# Shaping a nanobody against a Halomonas ComE-like protein

A lone tryptophan, flanked by a proline and an alanine, sat in a loop at the heart of the binding site. Nearby helices supplied arginines and a glutamate, and another loop offered a small polar patch. The target was the DNA uptake protein ComE-like DNA-binding protein from Halomonas, and the binder was a nanobody of 118 residues. Every structure and binding outcome described here was computed rather than measured.

Target sequence: MASQARDCIDLNSASVERLDELPHVGPARAEDIVRGRPWASPDELTRIGGIGSGRFEDIQESGLLCR

Starting nanobody: QVQLQESGGGLVQPGGSLRLSCIASGRTSSTDFVGWFRQVPGKERTFVSGIKWDDGDTYYVNSVKGRFTISRDRAKNTVYLQMNSLKPEDTAVYYCAARYGPTLDRYWGQGTQVTVSS

Numbering ran sequentially along each chain, without an antibody scheme. At the start, the nanobody's CDR1 and CDR2 loops rested on target Pro38 and Ala40, while its framework reached target Asn12 and Ser13. CDR3 lay against target Trp39 and made polar contacts on either side. Each variant was built on and compared with the current lead, the best design up to that point.

## CDR3 and the loops around target Pro38

Binding-wise, the R106G variant was predicted to be impaired. Arg106 in CDR3 had hydrogen-bonded to the backbone of target Arg35 and Arg37, and glycine had no side chain to do the same. No reliable complex emerged, suggesting that those bonds helped position the starting design, which remained the current lead.

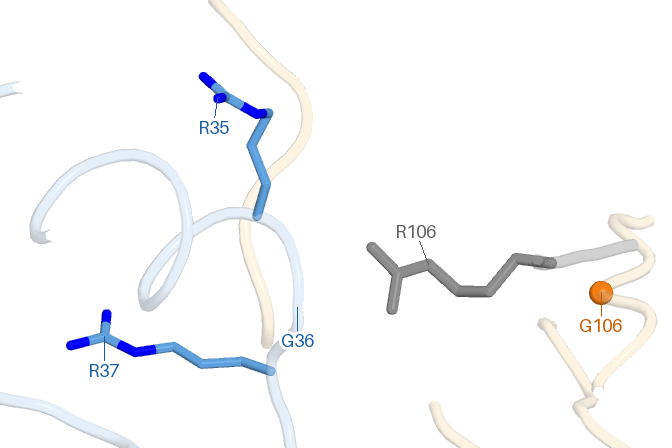
R106G laid onto the earlier pose, with the old side chain gray, the new residue orange, and target Arg35, Gly36 and Arg37 blue. Dashes in these pictures mark polar contacts in a single prediction; the text follows the consensus of the predictions, so the two can differ.

With D32W, F33L and Y59L together, the binder's affinity was expected to fall steeply. In CDR1, Asp32 had sat near the like charge of target Glu44. Binder Phe33 and Tyr59 had both rested on target Pro38 and Ala40, with the tyrosine also hydrogen-bonding to the alanine's backbone. The variant could not be placed with confidence, so any benefit from removing the repulsion stayed hidden, and the swaps were dropped.

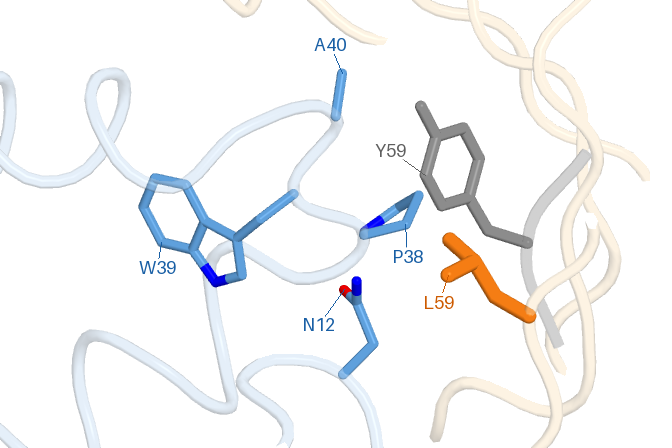
The Y59L swap beside target Asn12, Pro38, Trp39 and Ala40.

The story for D32W, G101S and L104N was much weaker predicted binding. In CDR3, the backbone of Gly101 had hydrogen-bonded to target Arg47, while Leu104 had lain against target Trp39 and Arg47. Serine may have restricted the loop, and polar asparagine may have suited the tryptophan poorly. With no trustworthy pose, neither explanation could be separated from the added bulk at binder position 32. The current lead stood.

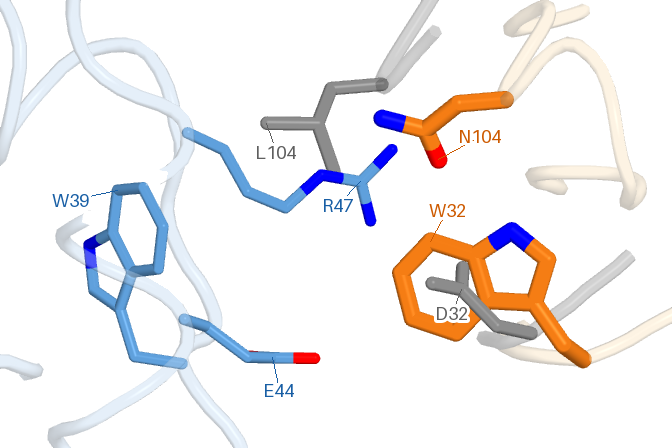
D32W and L104N laid onto the earlier pose, with target Trp39, Glu44 and Arg47.

The F33V swap made the binder's modelled binding far better. Phe33 in CDR1 had covered target Pro38 and Ala40, whereas valine met only the proline. Elsewhere, binder Tyr59 traded target Pro38 for Asn12, binder Lys65 gained a hydrogen bond to target Ser13, and the backbone of binder Thr103 gained one to target Arg47. Target Ser13 lost its contacts with binder Val61 and the backbone of binder Asn62.

The compact, branched side chain probably let the nanobody settle differently while keeping a nonpolar surface against the proline ring. This variant became the current lead.

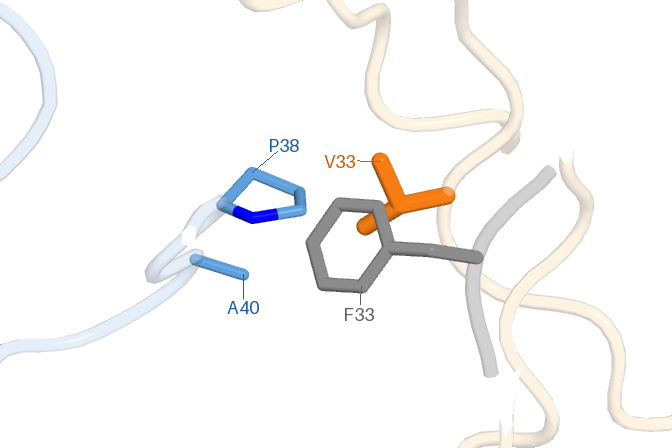
The F33V swap beside target Pro38 and Ala40.

In binding terms, the V33L, Y100D and P102E variant was predicted to be severely impaired. Binder Val33 had rested on target Pro38, while in CDR3, Tyr100 had lacked a steady partner and Pro102 had only grazed target Arg47. No dependable pose was found. Leucine may have undone the fit that valine allowed, although the CDR3 swaps could also have been responsible. None was kept.

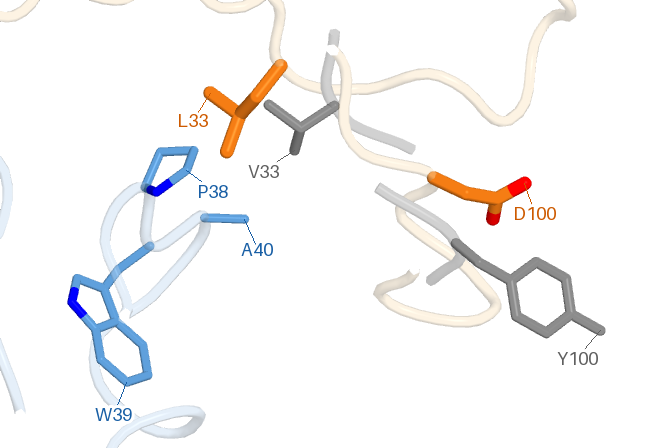
V33L and Y100D with target Pro38, Trp39 and Ala40.

When the binder carried T31I, its computed affinity fell sharply. Neither threonine nor isoleucine at this CDR1 position made steady contact with the target, so the contacts did not explain the result. The F33V design remained the current lead.

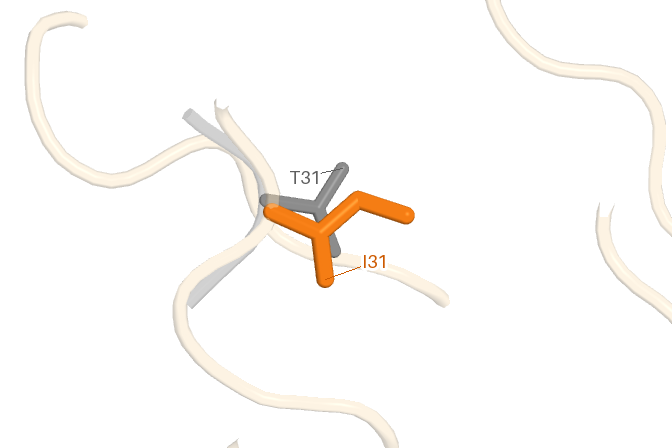
T31I with the old binder laid onto the new pose and no target residue close enough to draw.

## CDR2 near target Asn12 and CDR3 near target Glu44

For Y59L alone, the upshot was much poorer predicted binding. Tyr59 in CDR2 had leaned on target Asn12, but leucine merely brushed target Asn12, Pro38, Trp39, Ala40 and Arg67. In the framework, Phe37 gained contact with target Pro38, while Lys65 lost its hydrogen bond to target Ser13. A flat ring seemed to provide a packing surface that branched leucine could not match, and the swap was discarded.

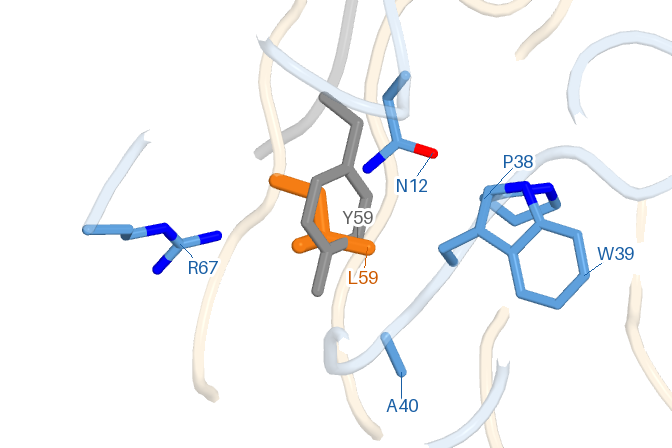
Y59L among target Asn12, Pro38, Trp39, Ala40 and Arg67.

Combining Y59G, R99H and R106E made modelled binding far worse. Binder Tyr59 had touched target Asn12, and binder Arg99 had formed a salt bridge with target Glu44 and a hydrogen bond to the backbone of target Pro38. Binder Arg106 had bonded to the backbone of target Arg35 and Arg37.

Glycine removed the ring, histidine was shorter than arginine and mostly neutral, and glutamate could not donate hydrogen bonds to backbone carbonyls. Any of these might explain why no convincing complex appeared. The current lead was retained.

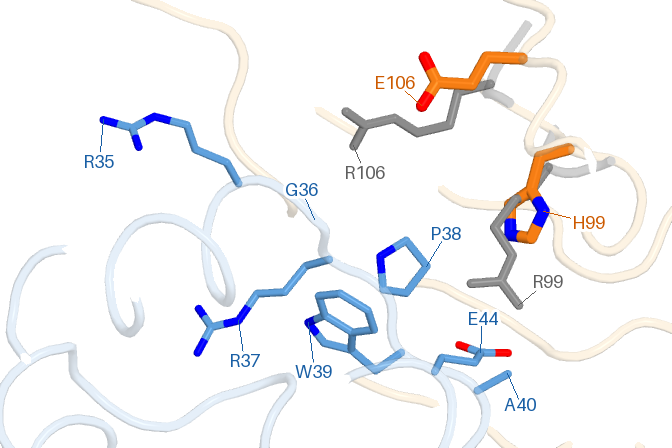
R99H and R106E laid onto the earlier pose, with target Arg35 through Ala40 and Glu44.

As for binding, the Y59V variant was predicted to be heavily impaired. Valine replaced the CDR2 ring that had rested on target Asn12, and the binder could no longer be placed reliably. Alongside the leucine result, this suggested that hydrophobicity alone was insufficient here. Tyrosine stayed in the current lead.

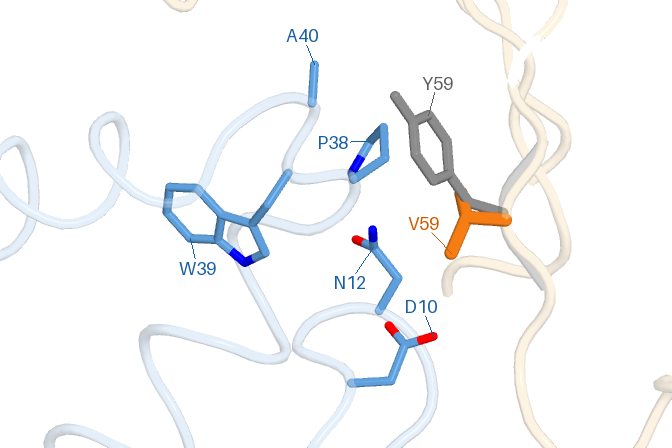
Y59V laid onto the earlier pose, with target Asp10, Asn12, Pro38, Trp39 and Ala40.

With R99Y in the binder, affinity was expected to drop a long way. Arg99 in CDR3 had linked target Glu44 and the backbone of target Pro38. Tyrosine could donate a hydrogen bond but offered no positive charge for the glutamate, a plausible reason why the variant lacked a reliable pose. It was set aside.

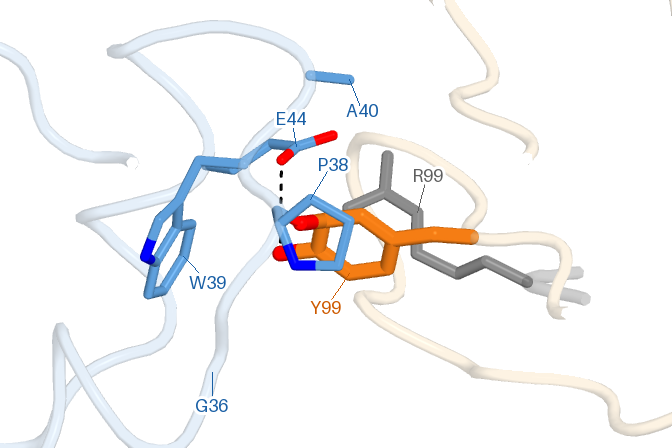
R99Y beside target Gly36, Pro38, Trp39, Ala40 and Glu44.

The verdict on R99W, L104Q and R106S was far weaker computed binding. These CDR3 swaps removed the arginines that had engaged target Glu44 and the target backbone at Arg35, Arg37 and Pro38. They also put a polar amide where binder Leu104 had packed against target Glu44 and Arg47. The resulting pose was uncertain, no single swap could be blamed, and none was carried forward.

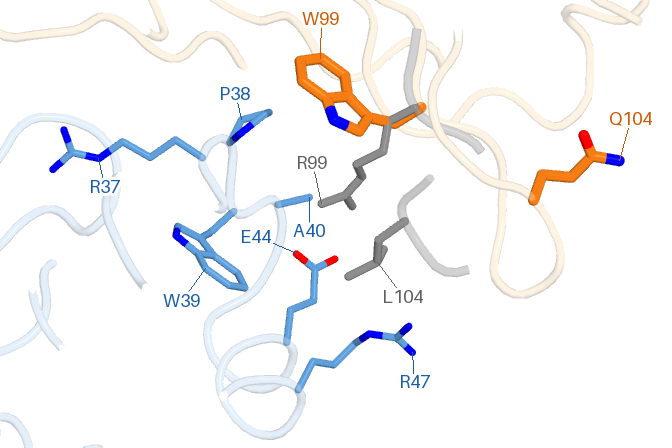
R99W and L104Q laid onto the earlier pose, with target Arg37 through Ala40, Glu44 and Arg47.

The R99K swap left the binder with much worse predicted binding. Lysine kept the salt bridge to target Glu44 but lost the hydrogen bond to the backbone of target Pro38. Binder Leu104 exchanged target Glu44 for Trp39, and the backbone of binder Thr103 lost its bond to target Arg47. Charge alone was apparently not enough: arginine's broad guanidinium group may have been needed to reach the glutamate and the proline together. The current lead kept its arginine.

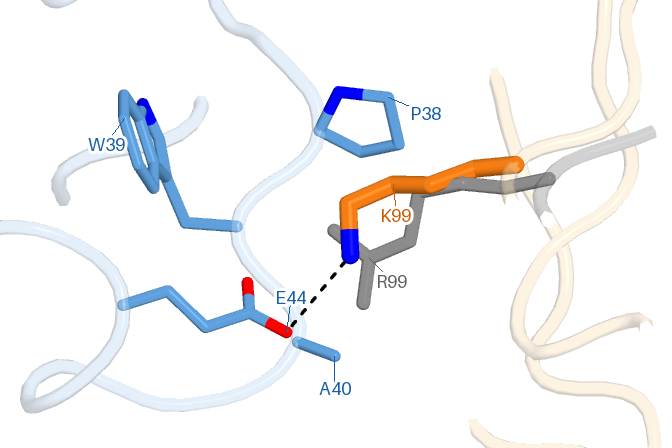
R99K beside target Pro38, Trp39, Ala40 and Glu44.

## The loops along target Arg47, Trp39 and Arg35

Binding-wise, the T103I variant was modelled as impaired. The backbone of Thr103 in CDR3 had hydrogen-bonded to target Arg47, which isoleucine only skimmed, and neighboring binder Leu104 lost contact with target Glu44. Because the lost bond belonged to the main chain, the larger side chain probably acted by nudging the loop. It was not adopted.

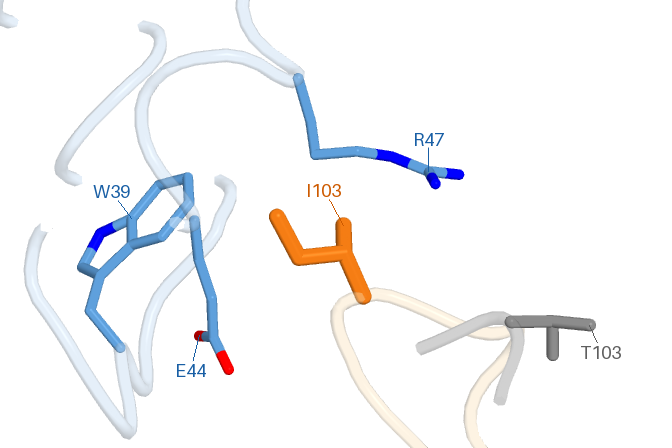
T103I with the old binder laid onto the new pose, beside target Trp39, Glu44 and Arg47.

Once the binder carried Y59P, R99P and L104A, its predicted affinity plunged. The swaps removed the ring against target Asn12, the arginine joining target Pro38 and Glu44, and most of the side chain against target Glu44 and Arg47. The prolines may also have distorted their loops, but there was no credible pose to tell these effects apart. The current lead was unchanged.

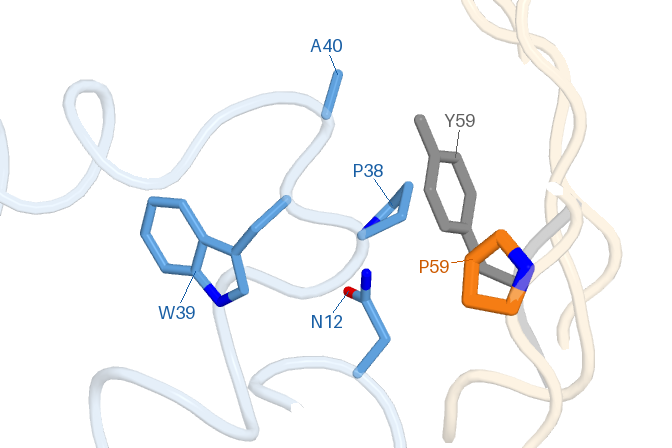
Y59P laid onto the earlier pose, with target Asn12, Pro38, Trp39 and Ala40.

The story for Y59F, D105Q and R106G was better predicted binding. The pose shifted, and binder Phe59 lay against target Trp39 and Ala40, whereas tyrosine had met target Asn12. Binder Asp105 had lacked a steady contact, but Gln105 rested on target Arg35. Binder Gly106 made a backbone-to-backbone hydrogen bond with that residue, replacing the arginine's bonds to the backbone of target Arg35 and Arg37.

Binder Asp32 also left the like charge of target Glu44 for a salt bridge with target Arg47. In the framework, Phe37 gained target Asn12 and Pro38, while Phe47 released target Arg37 and Pro38. The new pose may have accommodated R106G, which alone had weakened predicted binding in the starting design. No swap could be credited separately, and all three entered the current lead.

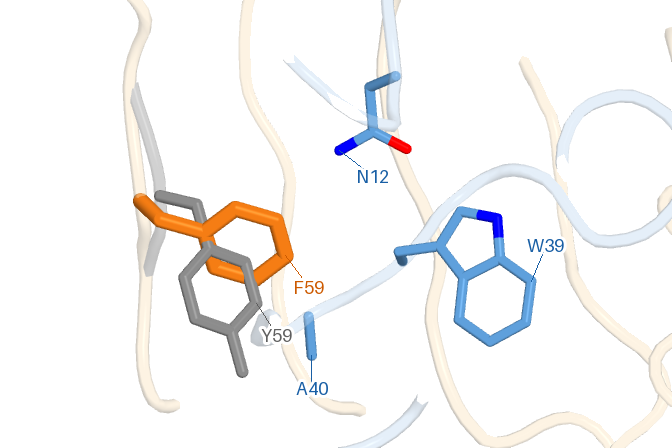
Y59F with the old binder laid onto the new pose, beside target Asn12, Trp39 and Ala40.

Adding T31I, Y100D and P102D made the binder's computed binding better. None of these CDR1 and CDR3 positions held a steady target contact before or after, so the contacts offered no explanation. T31I alone had fared far worse in an earlier lead, a reminder that a swap needed judging in its context. The three were carried forward together.

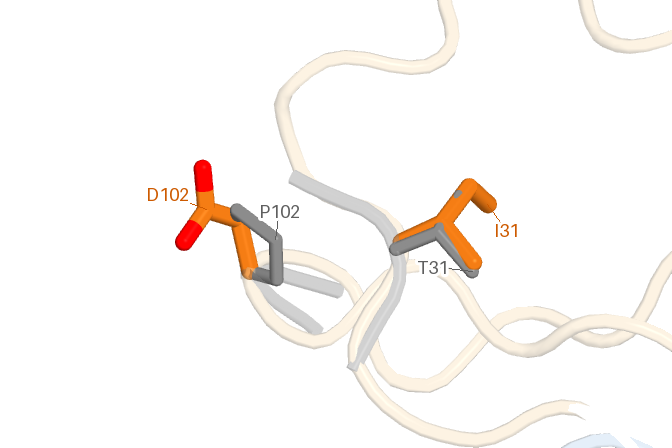
P102D and T31I, with no target residue close enough to draw.

## The interface as a whole

That variant was the best design overall, with a confidently modelled interface and far better predicted binding than the start. It carried T31I, F33V, Y59F, Y100D, P102D, D105Q and R106G.

Final nanobody: QVQLQESGGGLVQPGGSLRLSCIASGRTSSIDVVGWFRQVPGKERTFVSGIKWDDGDTFYVNSVKGRFTISRDRAKNTVYLQMNSLKPEDTAVYYCAARDGDTLQGYWGQGTQVTVSS

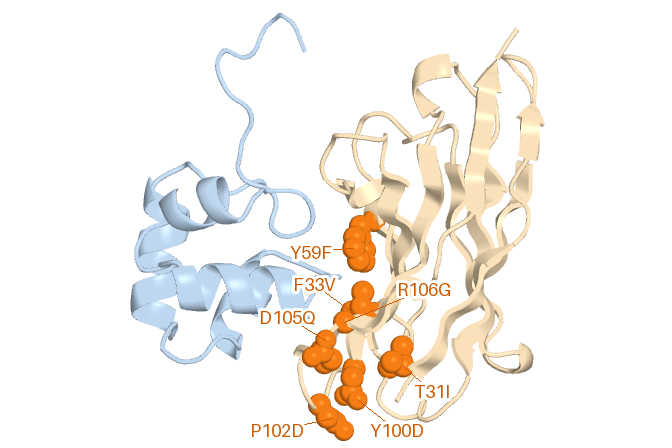
The whole final complex, with the target pale blue, the binder pale orange and the side chains that differ from the start as orange spheres.

The predictions favored a binder that surrounded target Pro38, Trp39 and Ala40 with well-fitted, largely nonpolar surfaces. That meant compact valine at binder position 33, the only swap to give a gain by itself, and an aromatic ring at position 59. Binder Leu104 covered target Trp39 and Arg47, though it was never varied alone. Framework Phe37, Thr46 and Phe47 met the target's Asn12 and Ser13 patch, and binder Lys52 rested on target Ala40, but none of these was varied.

On the charged side, the predictions favored arginine at binder position 99, paired with target Glu44 and lying against target Pro38. They also favored a CDR3 backbone able to hydrogen-bond with target Arg47 and Arg35, finally through binder Gly101 and Gly106, with Gln105 packed alongside. The choices to avoid were leucine or valine at binder position 59, lysine or tyrosine at 99, isoleucine at 103, and combinations that stripped away several contacts without supplying new ones.